The binder covered a surface of β-strands and adjoining loops, where a tryptophan and several aliphatic side chains lay among charged and polar ones. The target was a DUF2917 domain-containing protein from Verrucomicrobiales, possibly one domain of a longer chain.

Target sequence: MQTILPNSVLTRFFTKDRSRPQIRRTELSSRGLLTETFSKGGGITCVRGSLWITRNGQPEDILLRAGDRLTCGRRSGFVIEALEDAVVEVVC

Starting minibinder, 90 residues: SPKYQSFAIPARKGDGYRLSDEAIRQIREQIKNAPESVRRAFQEVIEKRDASPENVRAVFKKHGLHANVLVLPEGEILNHGIRVELPPNQ

The predicted pose of the binder on its target:
């Protein structure tokens, strides 16, 4: 039998350690968009490509190139747009 | 959660934010299937031939839209980007 149902309940038990940052890596095609909110703060890293980032409540947008990162405090919201094929890493 | 659409405006060195005929043609192609309010806002930008961040934000606000503008140095992947928060589904 090859079918394995995901068990999100079990996963939640193992991810309750609040001292461990959660890291998500996302591939975006050119003009792909990602919205992120950081309740406890976090960071955004451009691993590959270039990102056009808008921080909610801030007038100036940010260009993040490969290798660049930014960090943010709690209650931060962002719109992240790939200007070319890109890889984004989000740490929460 | 809002939906967004971005549009690229080609800019030439030395032209500032003034739209060339070629930029206008490319804008018209990109907006052809955009919501009517977005098309109307771009039409006003085209009529003024002024893609400056200040003008774009003001024109879009007049049409009930929120737009972000990013201007990149010449020779980058996107010289002049306009990202619009789309109106709710209708």
């Amino acid at each position: 039998m090859q079918t394995i149902l995901p068990n999100s309940v079990l996963t939640r038990f193992f991810t309750k350690d609040r001292s461990r940052p959660q890291i998500r890596r996302t591939e975006l095609s050119s003009r792909g968009l990602l919205t992120e909110t950081f309740s406890k703060g976090g960071g955004i890293t451009c691993v590959r490509g270039s990102l056009w980032i808008t921080r909610n409540g801030q007038p100036e947008d940010i260009l993040l190139r490969a290798g660049d990162r930014l960090t943010c405090g709690r209650r931060s919201g962002f719109v992240i747009e790939a200007l070319e094929d890109a890889v984004v890493e989000v740490v929460c | 959660s809002p939906k967004y659409q971005s549009f690229a405006i080609p800019a030439r060195k030395g032209d500032g934010y003034r739209l060339s005929d070629e930029a206008i043609r490319q804008i018209r192609e990109q907006i052809k299937n955009a919501p009517e309010s977005v098309r109307r806002a771009f039409q006003e930008v085209i009529e003024k031939r002024d893609a400056s961040p200040e003008n774009v934000r003001a024109v879009f606000k007049k049409h009930g839209l929120h737009a972000n503008v990013l201007v990149l140095p010449e020779g980058e992947i996107l010289n002049h980007g306009i990202r619009v928060e789309l109106p709710p589904n209708q």

Every structure and every effect on binding described here was predicted by computation, and none was measured.

The starting design, the first baseline, met the target mainly with three strands. On the first, Y4 lay against the target's L33 and V79, and S6 hydrogen-bonded to its E81. The second carried N68, L70 and L72, and the third L78 and R83. Replacements below are always in the binder.

The design with E76→M and L78→K ranked worse. Loop residue E76 had formed a salt bridge with the target's R65, and L78 had rested on the target's W52 and L83. Methionine cannot form that bridge, and lysine brings charge to a greasy contact, so either may have hurt. No reliable pose emerged.

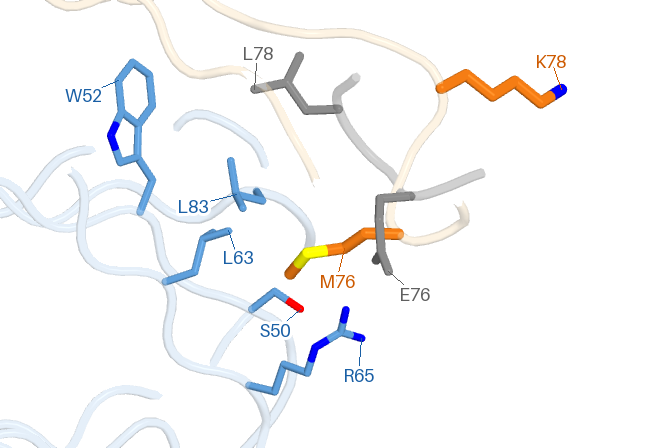
E76→M and L78→K near target S50, W52, L63, R65 and L83, with old side chains gray, new ones orange and target residues blue. Here and below, any dashes link polar atoms that lie close in one sampled model; the text goes by what most predictions agree on, which may be fewer bonds.

L70→I with R83→Y ranked far worse and could not be placed with confidence. L70 had contacted target W52 and D61. R83 had lain against target W52 and V79, hydrogen-bonded to T54 and the W52 backbone, and paired with E81. Tyrosine cannot reproduce that charged network, a plausible cause, although isoleucine's different branching may have contributed.

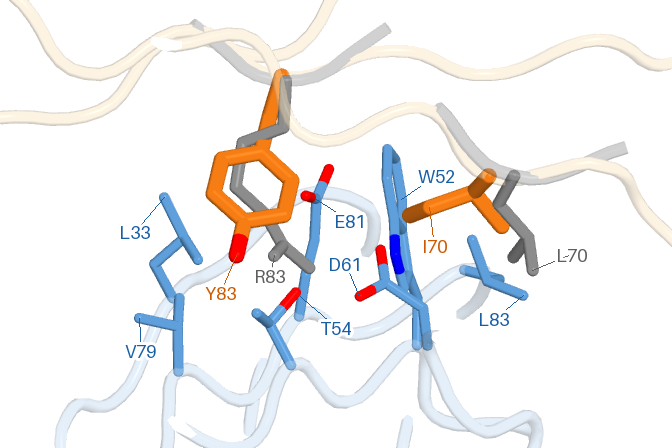
R83→Y and L70→I laid onto the baseline pose, with target L33, W52, T54, D61, V79, E81 and L83.

Combining L70→E and E76→S also underperformed badly in silico, leaving the binding mode uncertain. Glutamate would put a negative charge beside the target's D61 and the W52 ring, while serine gave up the salt bridge to target R65.

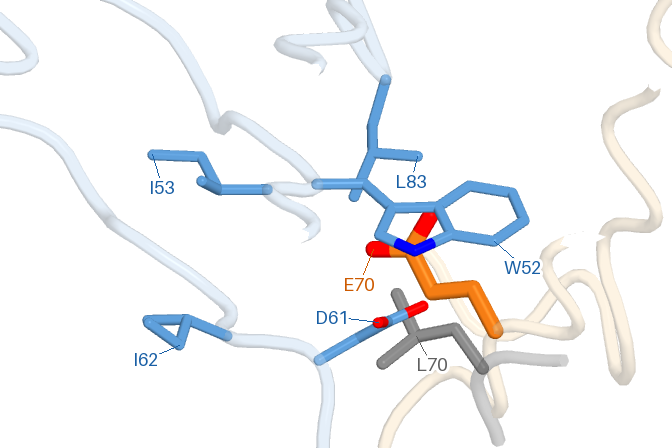
L70→E laid onto the baseline pose, with target W52, I53, D61, I62 and L83.

V69→R and L70→F, neighbors on the second strand, together ranked far below the baseline. V69 had only grazed target D61. Phenylalanine kept position 70 hydrophobic, but its ring may have fitted poorly against target W52. Without a dependable pose, the two effects could not be told apart.

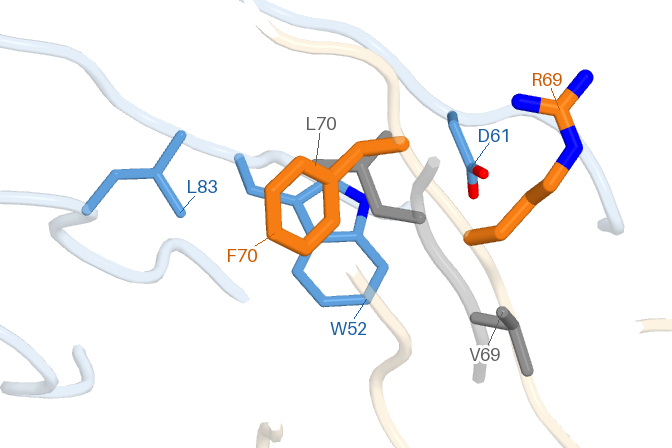
L70→F and V69→R near target W52, D61 and L83.

The design carrying K13→E and G81→R outperformed the baseline by a wide margin. Loop position 13 made no lasting target contact before or after. G81, on the third strand, had hardly reached target W52. The arginine lay against the target's W52 and L83, formed a salt bridge with its E81, and hydrogen-bonded to S30 and the backbone of A82 and L83. A long side chain with a charged tip suits such a mixed site and probably drove the gain, though it was not tested alone.

The pose also shifted. Binder Y4 reached target T35, and S6 gained packing and a backbone hydrogen bond with target R31, while L72 left target L63 and E76 lost its salt bridge. Both replacements were carried into the new baseline.

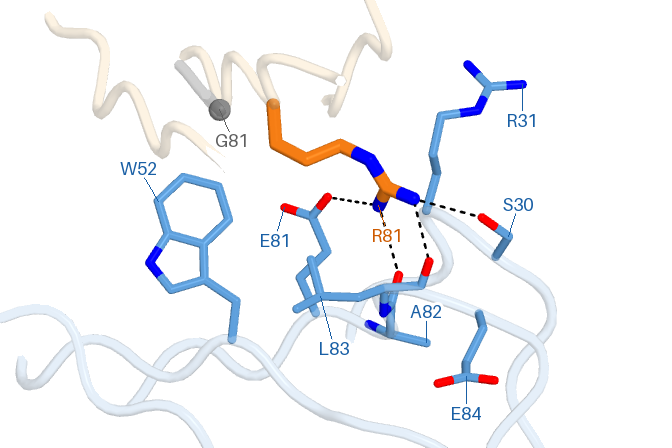
G81→R near target S30, R31, W52, E81, A82, L83 and E84.

With L70→A and R81→L, the ranking fell sharply. L70 had by now been touching target W52, D61, L63 and L83, and alanine reached only W52. Leucine at 81 likewise kept only W52, having no polar tip to replace arginine's bonds. Helix residue Q30 lost its hydrogen bond to target R31, and new contacts from binder S6 and N68 evidently did not compensate.

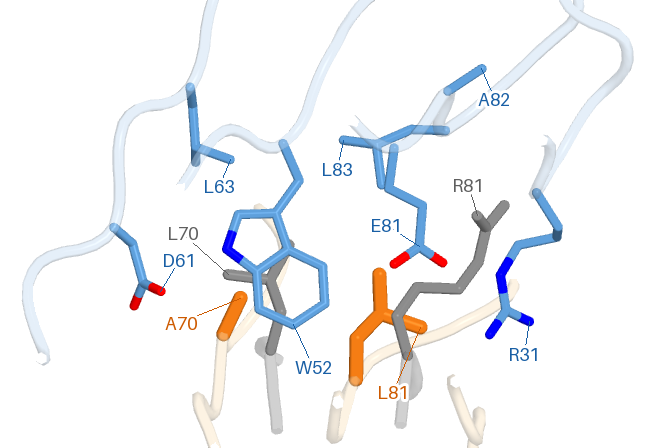
R81→L and L70→A near target R31, W52, D61, L63, E81, A82 and L83.

A8→F plus L72→R ranked worse. On the first strand, phenylalanine leaned on target R31, which alanine had only brushed, but S6's packing and Q30's hydrogen bond there disappeared, as did R81's bond to target S30. Arginine at 72 abandoned leucine's contact with target L83. Both crowding near R31 and the lost hydrophobic contact could have mattered.

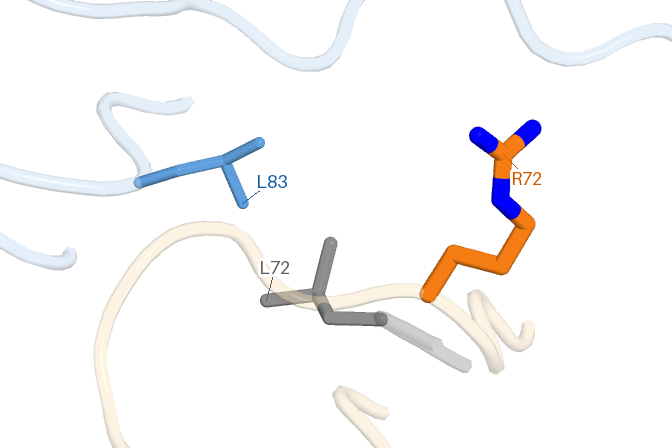
L72→R near target L83.

A large drop in ranking followed L72→V and R81→A. Valine no longer held target L83, and alanine retained only the W52 contact out of arginine's network. Binder I77 picked up target L83, but S6 lost its hold on target R31, and binder R83 left target L33. The shorter side chains apparently loosened the interface beyond their own positions.

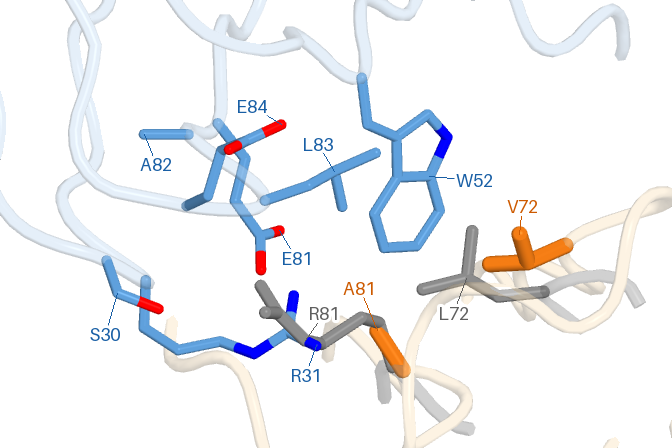
R81→A and L72→V near target S30, R31, W52, E81, A82, L83 and E84.

The double tyrosine design, L70→Y and R83→Y, ranked far worse and yielded no trustworthy pose. Both original side chains had met target W52, and two rigid rings may have been hard to accommodate there. The salt bridge from binder R83 to target E81 was again forfeited.

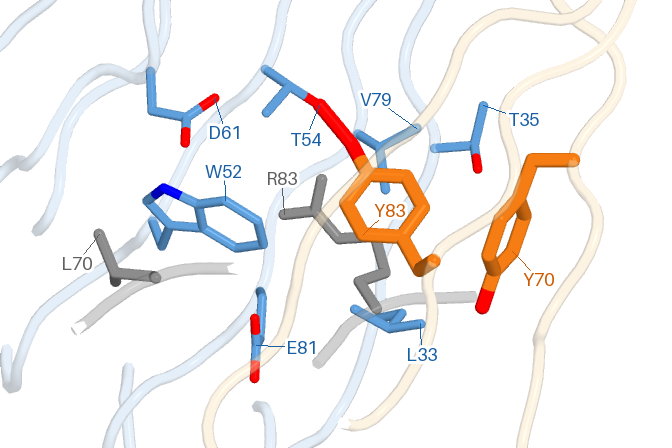
R83→Y and L70→Y near target L33, T35, W52, T54, D61, V79 and E81.

S6→P with R83→S underperformed heavily, and its placement was unresolved. S6 had hydrogen-bonded to target E81 and, through its backbone, to target R31. Proline lacks both a hydroxyl and a backbone NH, and tends to disrupt strands. Serine at 83 offered neither arginine's reach nor its charge, so both replacements probably weakened the hold on target E81.

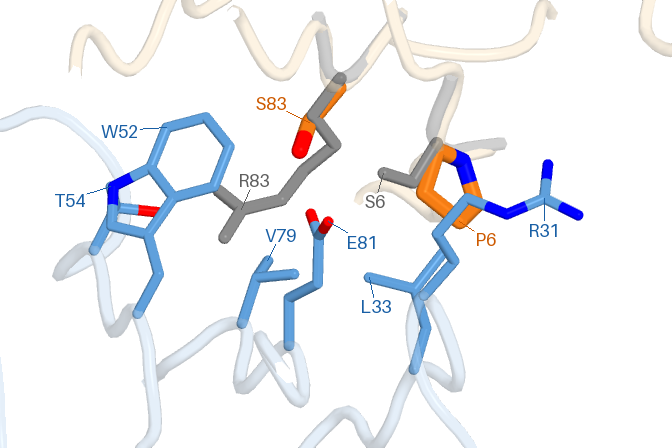
R83→S and S6→P laid onto the baseline pose, with target R31, L33, W52, T54, V79 and E81.

Pairing F7→N with L70→R gave a far worse ranking and no clear pose. F7 had scarcely met target R31, so any cost there may have involved the binder's own fold. Arginine at 70 might have paired with target D61, but it also brought charge to the hydrophobic patch of W52, L63 and L83.

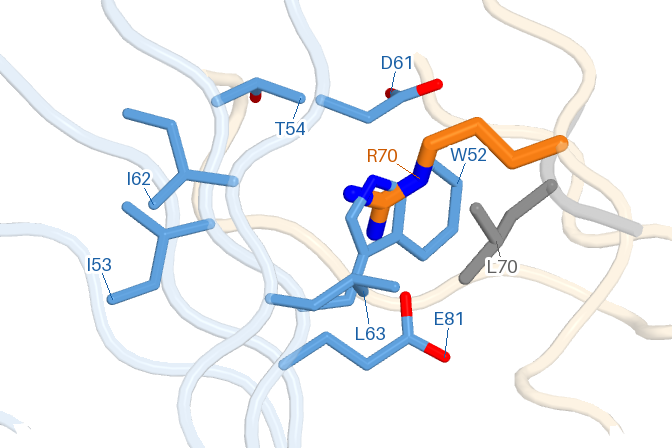
L70→R laid onto the baseline pose, with target W52, I53, T54, D61, I62, L63 and E81.

F7→E and R81→N likewise ranked far behind the baseline, without a settled pose. Asparagine can hydrogen-bond, but it is neutral and probably too short to span target S30, E81 and the nearby backbone. Exchanging phenylalanine for a charged residue may also have unsettled the first strand.

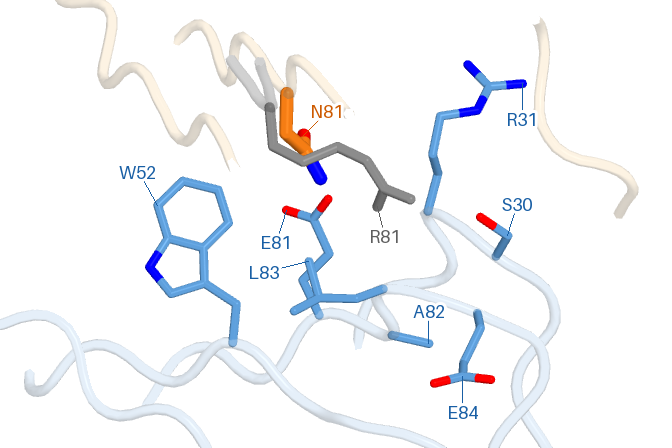
R81→N laid onto the baseline pose, with target S30, R31, W52, E81, A82, L83 and E84.

Two valines, A8→V and L70→V, underperformed in silico. V70 kept target W52 but fell short of D61, L63 and L83. V8 settled against target R31, and the same S6, Q30 and R81 contacts vanished as in the design with F8. That repetition suggested that extra bulk at 8 disturbed this edge, though neither replacement was isolated.

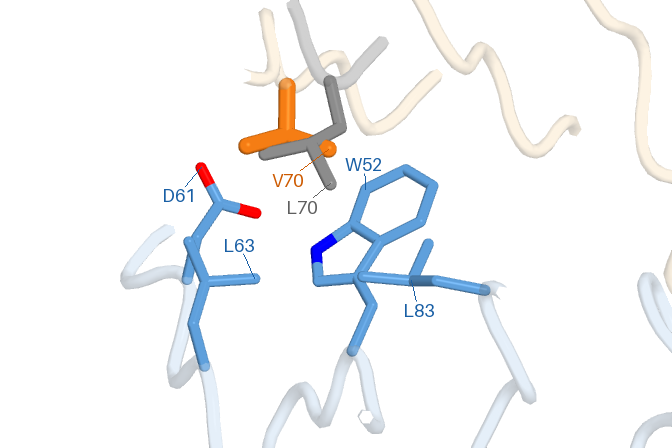
L70→V near target W52, D61, L63 and L83.

The design with R18→K and N68→R ranked better. Loop position 18 had no persistent target contact with either residue. N68, on the second strand, had touched only target W52 in this pose. Arginine kept that contact, extended along target T54 and P59, hydrogen-bonded to the backbone of Q58 and P59, and formed a salt bridge with D61. Reaching this acidic loop was the likely source of the gain. The design became the baseline, with both replacements retained.

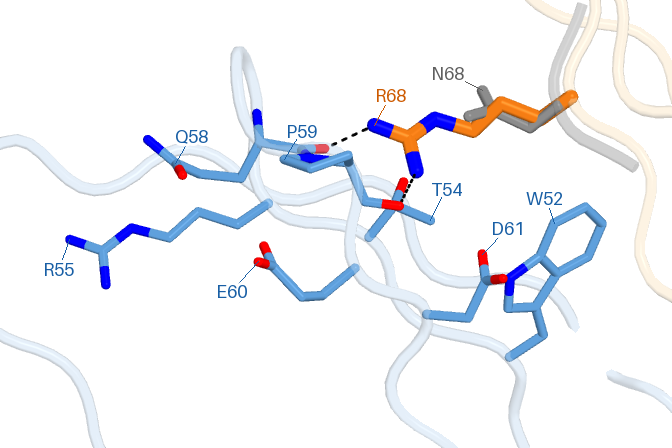
N68→R near target W52, T54, R55, Q58, P59, E60 and D61.

Q5→K with R68→Q ranked worse than that baseline. Position 5 only skimmed target L33 either way. Glutamine at 68 fell back to target W52 alone, much like the earlier asparagine, suggesting that a neutral amide lacked the length and charge for the loop. Binder Q30 also stopped packing against target R31.

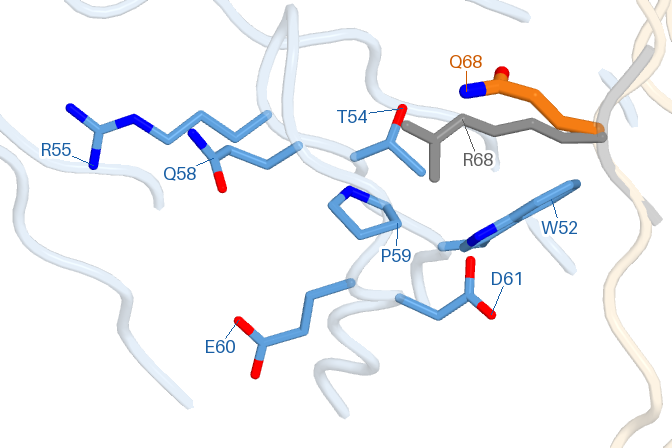
R68→Q near target W52, T54, R55, Q58, P59, E60 and D61.

F7→N together with R68→S underperformed by a large margin, and no convincing pose was found. Serine could hardly have reached target Q58, P59 or D61. F7→N had already appeared in another design that ranked far worse, so the loss could not be assigned to position 68 alone.

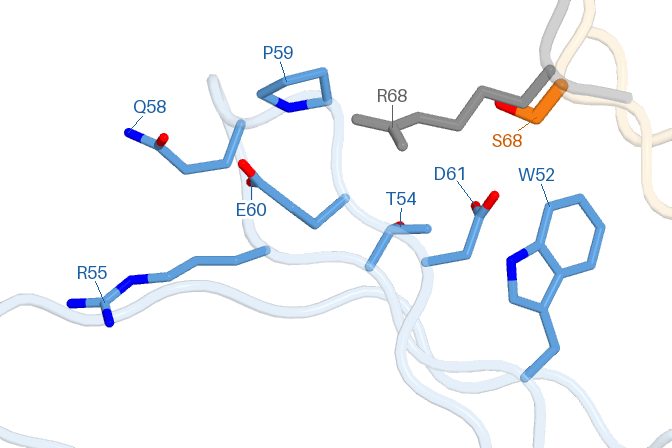
R68→S laid onto the baseline pose, with target W52, T54, R55, Q58, P59, E60 and D61.

The best design overall carried K13→E, R18→K, N68→R and G81→R. It ranked far better than the start, and its interface was predicted with confidence.

Final sequence: SPKYQSFAIPAREGDGYKLSDEAIRQIREQIKNAPESVRRAFQEVIEKRDASPENVRAVFKKHGLHARVLVLPEGEILNHRIRVELPPNQ

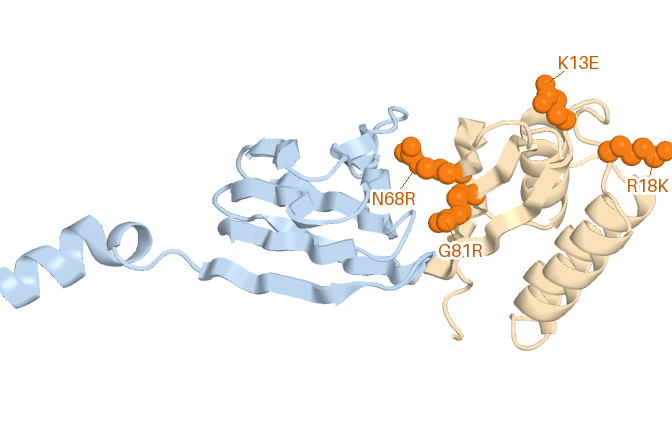
The final complex, with the target pale blue, the binder pale orange and the side chains that differ from the start as orange spheres.

For this target, the predictions favored surrounding its W52 with side chains that pack against the ring and, where long enough, bond to polar groups beyond it. Arginine served at binder position 68 for the target's Q58 to D61 loop, at 81 for target S30, E81 and the adjacent backbone, and at 83 for target T54, E81 and the W52 backbone. Leucine was favored at 70 and 72, covering target L63 and L83. At the edge, binder Y4 rested on target T35 and V79, S6 bonded to target R31 and E81, and Q30 also held R31.

The predictions argued against shorter or neutral substitutes for the three arginines, and against smaller, β-branched, aromatic or charged residues at 70. Bulk at 8, proline at 6 and polar residues at 7 also appeared only in lower-ranked designs. Since every design changed two positions, these preferences remained inferences, best supported where several different replacements agreed.